Student: The target is the DUF4265 domain-containing protein from Neisseria: MKSKLTVVYYDLESNIAEEILSGNIMPDGNFLIQEIPLFAPNLALNDIVAIEREDKMLFFDHLIKASGNTTINIVVLDHFPKDLLAAIEEHSGKIRKNGENYLSVNFPPKKYNSDLKGILNRYEEANILSYREACLGFS

The starting nanobody, numbered sequentially, is: QVQLVESGGGLVQVGGSLRLSCVVSGSFFSYVTTGWYRQAPGKRREMVADITIKGITSYAGSVKGRFTISRDNAKKTSYLQMNNVKPEDTGVYYCRLGIFRAYWGQGTQVTVSS

Folding the sequences together gives this model.
Amino acid sequence: MKSKLTVVYYDLESNIAEEILSGNIMPDGNFLIQEIPLFAPNLALNDIVAIEREDKMLFFDHLIKASGNTTINIVVLDHFPKDLLAAIEEHSGKIRKNGENYLSVNFPPKKYNSDLKGILNRYEEANILSYREACLGFS
Amino acid sequence: QVQLVESGGGLVQVGGSLRLSCVVSGSFFSYVTTGWYRQAPGKRREMVADITIKGITSYAGSVKGRFTISRDNAKKTSYLQMNNVKPEDTGVYYCRLGIFRAYWGQGTQVTVSS
């Protein structure tokens, strides 16, 4: 059953924030996340989570089963490097954009590795981008 | 390259006012918090004011009621309005951006004279 999940989280400044993620209610009543999280930490595409119902809304409660996917958040400070795009594609990464300068990238299990992290670190040290490992999956 | 350009510093008399500006190059401004820190000679850099993406402000106790931080996302600019300045407000004022890590401007000097 297609539905929307509200995730309440504390942002990097310890303020309360919300993100809405698309997905499906499973036969057992848990929720399958089918959208790459943009801001909420510690969640990834295809995670299965427990929910609480309040009125007509579904709220994230806790993780039931990790998909093993990795979520990387990127803010582009200067430009988005072509070799980073190529590396993301080579590692089966999928990009979800939010505006011109914010990306959230999903990597399947074992695809986010030291080679890709090395590329990200080089561009971060050069102030081309800033990134965080919002959810680390299976290596 | 990220560029933060501070301006508006200078000499101001005790009890006077000064407005600092920090212009950020790049469309990412809407994803960052911004703030102002200052450093007096021989002292550690200290927080003066912060403003979140949603406009929530916080201030050091020493400047509450005298300083006001604001932001204009369309102009990619952070402002610090300094009123009723005191000699202890003298120092270098730095613009700070809060991304996944901190990013700093070069600083602008504020000197309060009697």

Tutor: All the structures and binding outcomes here are computational predictions from a model, not measurements.

Student: What happens with F28N, I99V and Y103F?

Tutor: The model finds this design less likely to bind, so the start remains the parent. In the parent, F28 in CDR1 rests against target L77 and N101, I99 in CDR3 meets target V75, and Y103 grazes target N127. Each edit trims a side chain, but the variant cannot be placed reliably, and none can be singled out.

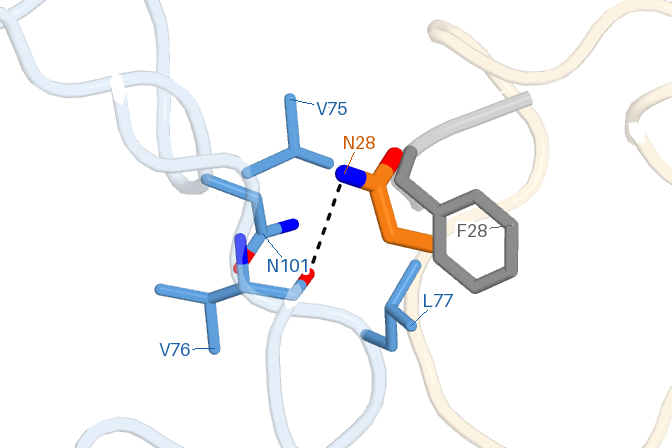
F28N near target V75, L77 and N101, with the old side chain gray, the new one orange and target residues blue. Throughout, dashed lines are the polar contacts of just the one model drawn; only those that persist from model to model count as bonds in the text.

Student: How about Y31R, T52K, I53T and A102T?

Tutor: Together they make binding more likely, by the model, and this becomes the parent. R31 gives up tyrosine's packing against target N101 and Y102, but keeps a hydrogen bond to target N98's backbone and adds one to its side chain. In CDR2, K52 adds a bond to target E13's backbone, while T53 bonds to E13 where isoleucine had no lasting contact. T102 stays clear of the target. Polar partners plausibly suit acidic E13, though no edit is isolated.

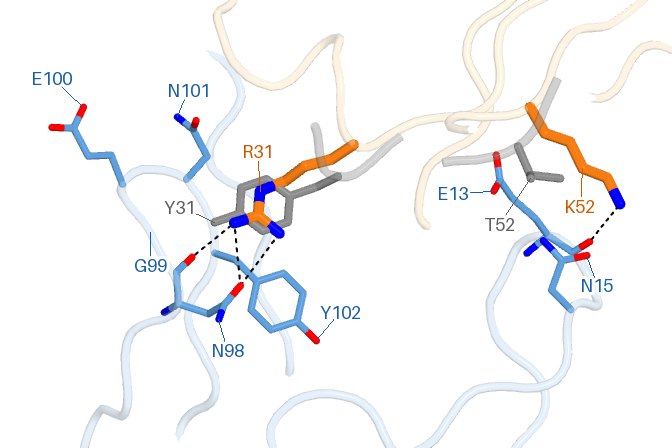
Y31R and T52K with target E13, N98, N101 and Y102.

Student: And I99K with F100L?

Tutor: Predicted binding becomes far less likely, with no dependable pose, and the parent stays. Its I99 touches target V75, L77 and S130, while F100 nestles among target L12, N73, I74, V75, S130, Y131 and R132. Lysine brings charge to a largely greasy patch, and leucine lacks the broad ring. Either could be costly.

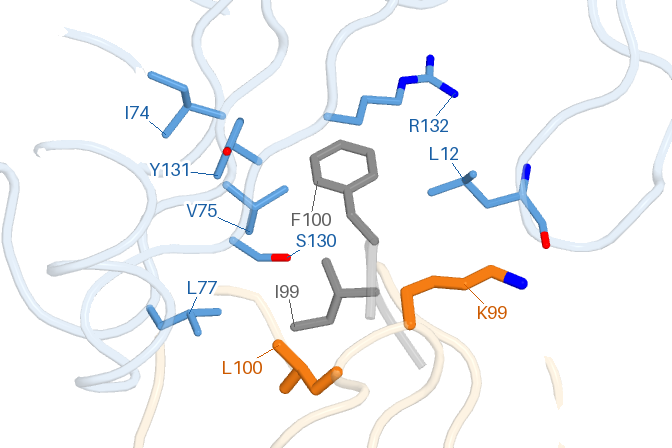
F100L and I99K laid onto the parent's pose, near target L12, V75, S130 and Y131.

Student: What does F28S do alone?

Tutor: It leaves the nanobody much less likely to bind, by the model, and is dropped. No reliable pose emerges. Small, polar serine presumably cannot replace the ring lying against target L77 and N101, and here the loss belongs to one position.

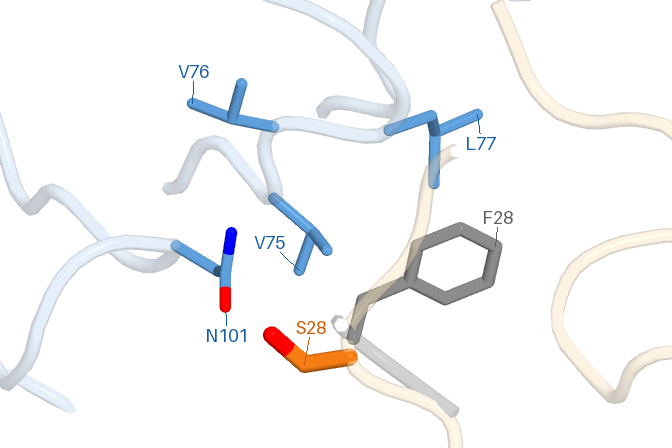
F28S laid onto the parent's pose, near target V75, L77 and N101.

Student: What about R31K, I99P and F100Q?

Tutor: This design is far less likely to bind, the model says, so the parent holds. No trustworthy complex is predicted. Lysine offers target N98 fewer hydrogen-bond donors than arginine, proline constrains CDR3, and glutamine puts an amide where the ring meets target L12 and V75. Any of these may contribute.

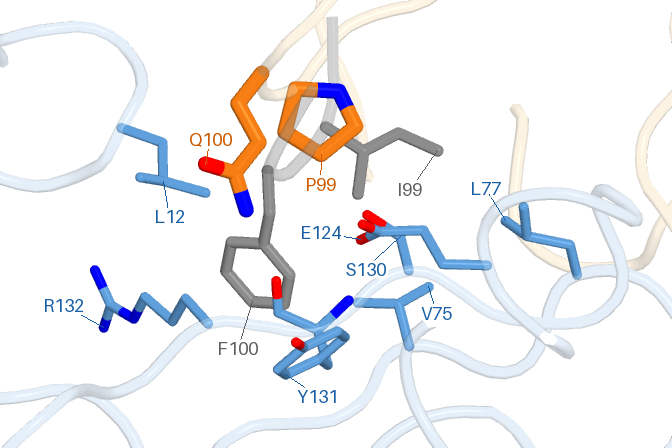
F100Q and I99P laid onto the parent's pose, near target L12, V75, S130 and Y131.

Student: Suppose the edits are F28W and K54Q?

Tutor: The model rates that more likely to bind, and both carry forward. The ring at 28 shifts from target L77 and N101 to V75 and Y102. Binder S27 trades its bond to target N101 for bonds to the V76 and L77 backbone, V2 gains one to target N127, and R31 loses those to target N98. Neither residue at 54 makes steady contact, so the larger ring is a plausible but unproven cause.

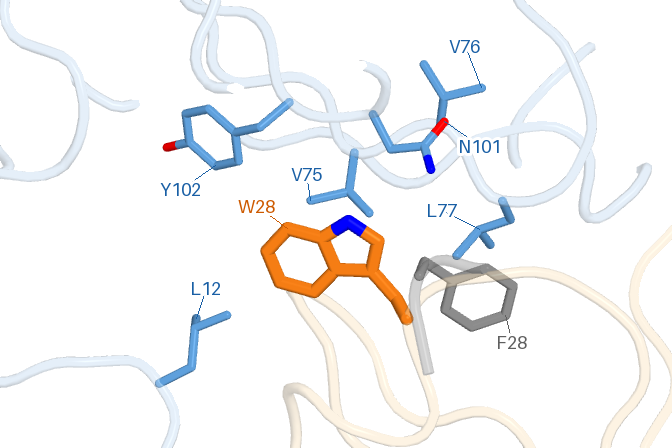
F28W with target V75, L77, N101 and Y102.

Student: How do W28F, K52Q and T53N fare?

Tutor: Binding is much less likely, by the model, and the parent is kept. The variant has no convincing pose. Phenylalanine already served at 28, so suspicion falls on CDR2, where K52 loses its charge and T53 its hydroxyl, both beside their hydrogen-bond partner, target E13.

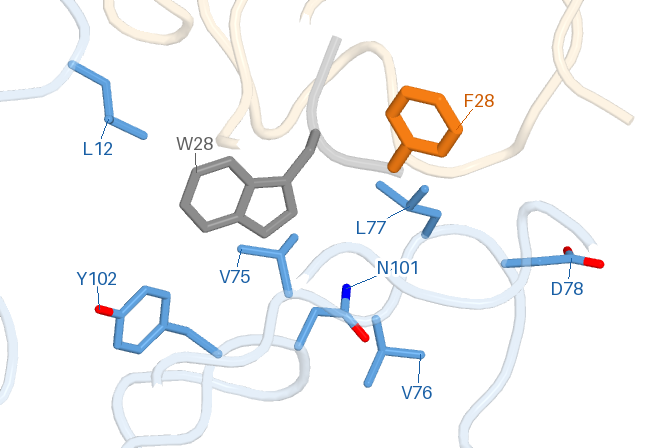
W28F with target V75, L77 and Y102.

Student: And V32A, G98K and R101S?

Tutor: These give a new parent, more likely to bind by the model. Binder position 32 still only brushes the target, and 98 has no lasting contact. R101S gives up a salt bridge with target E124 and a bond to target Y131's backbone. Meanwhile W28 lies against target L77 and bonds to its backbone, and S27 returns to target N101. The contacts don't clearly explain the gain, but the salt bridge appears dispensable.

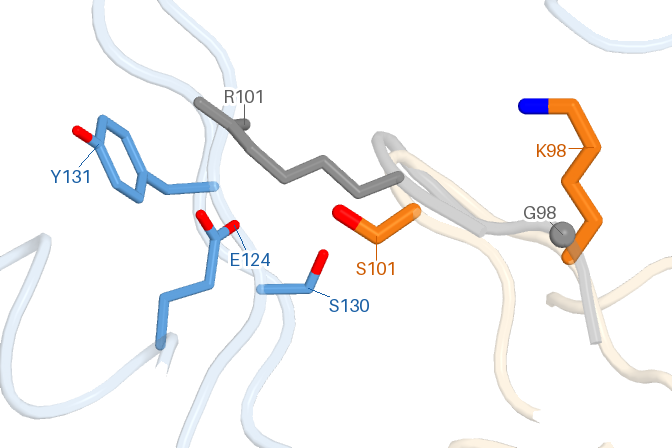
R101S and G98K with target E124, S130 and Y131.

Student: What comes of W28I, K52I and T53N?

Tutor: The modelled chance of binding falls sharply, no reliable pose remains, and the edits are discarded. Isoleucine has neither tryptophan's ring nor its side-chain hydrogen-bond donor for target L77. The two CDR2 residues bonding to target E13 change too, so either site could be responsible.

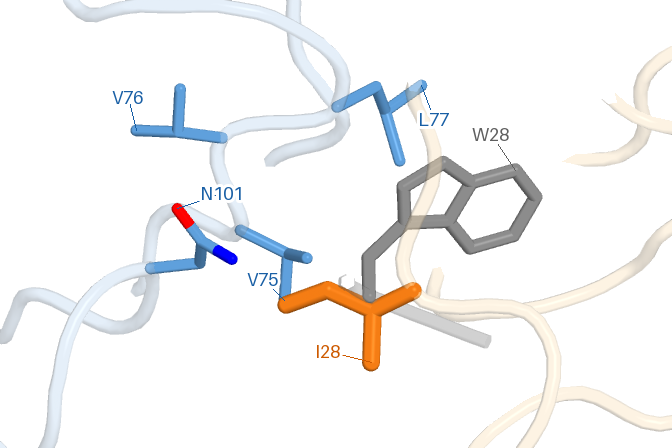
W28I with target V75, V76, L77 and N101.

Student: What about S27Y, A32E, S101N and Y103F?

Tutor: By the model, this one is far less likely to bind, and the parent stands. Y27 swaps serine's bonds to target E100 and N101 for contact with target L77, which W28 loses. F103 keeps its packing but lacks the hydroxyl that bonded to target S130, and E32 puts an acid near target E13. Binder N101 gains bonds to target S130, seemingly too little to compensate.

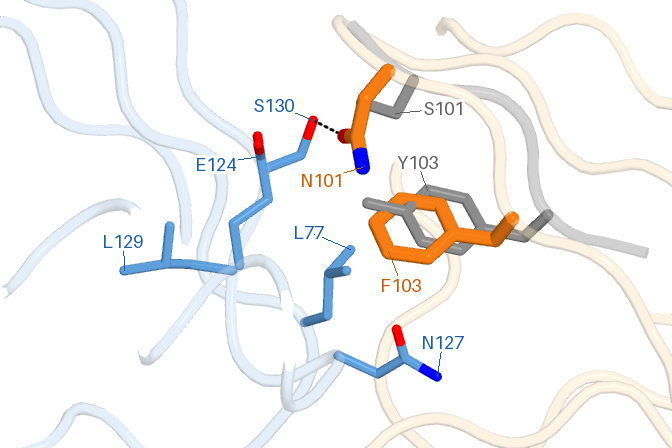
Y103F and S101N with target L77, E124, N127 and S130.

Student: And W28F, R31Y, K52T and Q54S?

Tutor: The model judges binding much less likely, so the parent is unchanged. F28 still touches target L77 but loses the bond to its backbone. Y31 keeps the backbone bond to target N98, without arginine's other bonds to N98 and N101. T52 loses the bond to target E13's backbone, and S54 loses glutamine's bond to target N15. The thinner polar network probably explains the drop.

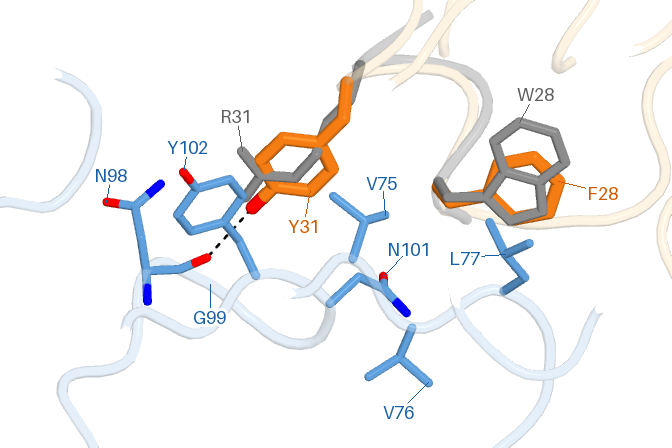
R31Y and W28F with target L77, N98, N101 and Y102.

Student: How does the design with W28L, I56V and F100W do?

Tutor: It is far less likely to bind, by the model, and is set aside without a dependable pose. Binder I56 only skims target N15. More plausibly, leucine poorly replaces the ring against target L77, or tryptophan is too bulky for F100's niche among target L12, V75 and Y131.

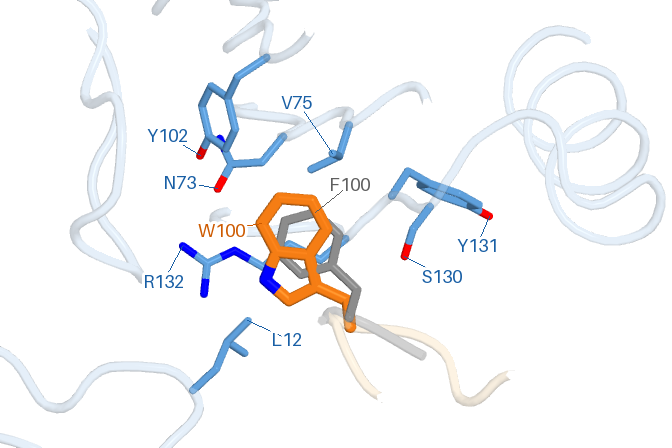
F100W with target L12, V75, Y131 and R132.

Student: What does T34A do?

Tutor: It makes the nanobody more likely to bind in the model, and joins the parent. Neither residue at this CDR1 position steadily touches the target, and binder R31 loses some packing against target N101. Contacts don't explain this gain, though an effect on the binder's own shape is possible.

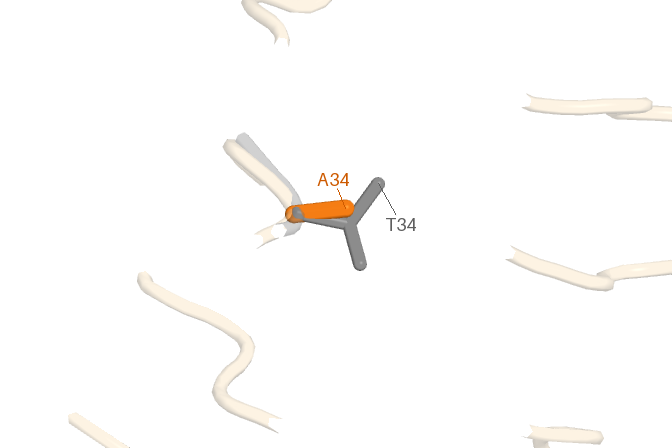
T34A, with no target residue close enough to be drawn.

Student: And W28F, I99V and S101G?

Tutor: Predicted binding is more likely, making this the parent. F28 loses the bond to target L77's backbone but spans both V75 and L77. V99 touches the target more lightly than isoleucine did. G101 drops serine's bond to target E124 and keeps the backbone bond to target S130. Binder F100 now also reaches target Y102, and V2 bonds to target N127's backbone. Smaller neighbors may let F100 settle better. W28F and I99V both appeared in losing designs, so those losses did not rule them out.

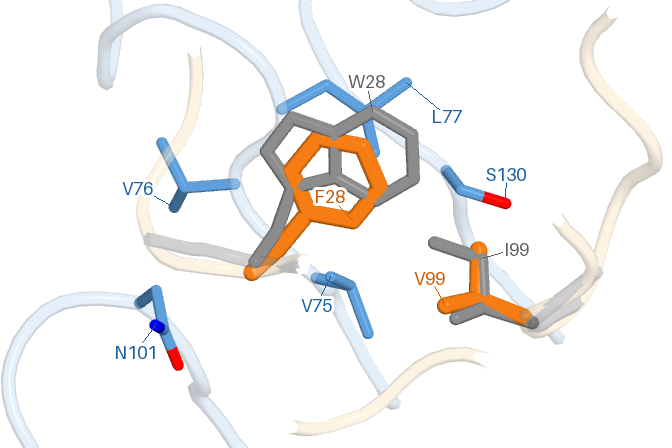
W28F and I99V with target V75, L77 and S130.

Student: What about G26E, R31I, T33I and F100A?

Tutor: The model makes binding far less likely and finds no credible pose, so the parent remains. Isoleucine side chains cannot reproduce R31's bonds to target N98 and N101 or T33's to target E13. Alanine removes F100's ring, and E26 adds charge near target L77. Their separate costs are unknown.

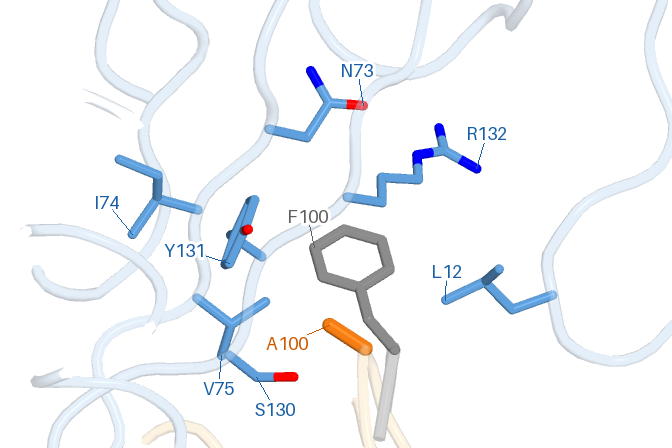
F100A laid onto the parent's pose, near target L12, I74, V75 and Y131.

Student: Which design is best overall?

Tutor: The current parent, which the model finds far more likely to bind than the start, with a confidently predicted interface. It carries Y31R, V32A, T34A, T52K, I53T, K54Q, G98K, I99V, R101G and A102T: QVQLVESGGGLVQVGGSLRLSCVVSGSFFSRATAGWYRQAPGKRREMVADIKTQGITSYAGSVKGRFTISRDNAKKTSYLQMNNVKPEDTGVYYCRLKVFGTYWGQGTQVTVSS

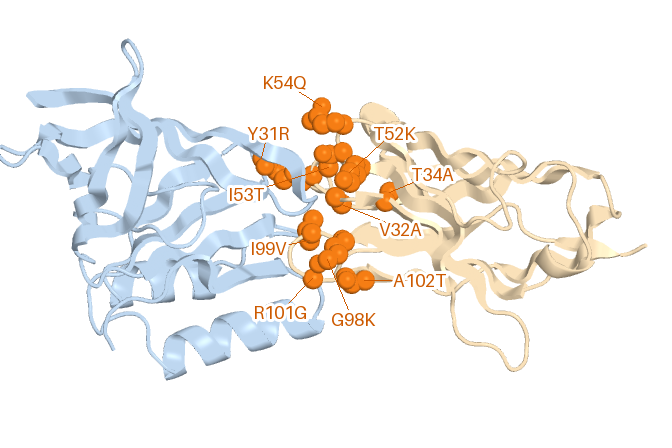
The whole final complex, with the target pale blue, the binder pale orange and side chains that differ from the start as orange spheres.

Student: So what does this target want from a binder?

Tutor: The predictions favor two aromatic anchors: phenylalanine at binder 100, among target L12, V75, Y102 and Y131, and phenylalanine or tryptophan at 28, beside target V75 and L77. Around them, they favor hydrogen-bonding side chains: T33, K52 and T53 for target E13, S27 and R31 for the target's N98 to N101 stretch, and Y103 for target S130. Isoleucine or valine suits binder 99, and 101 can be as small as glycine.

They argue against losing the ring at 28, replacing F100, putting charge or proline at 99, and stripping away the partners of target E13. Among those warnings, only F28S rests on a single edit, and the others are inferred from edits made together.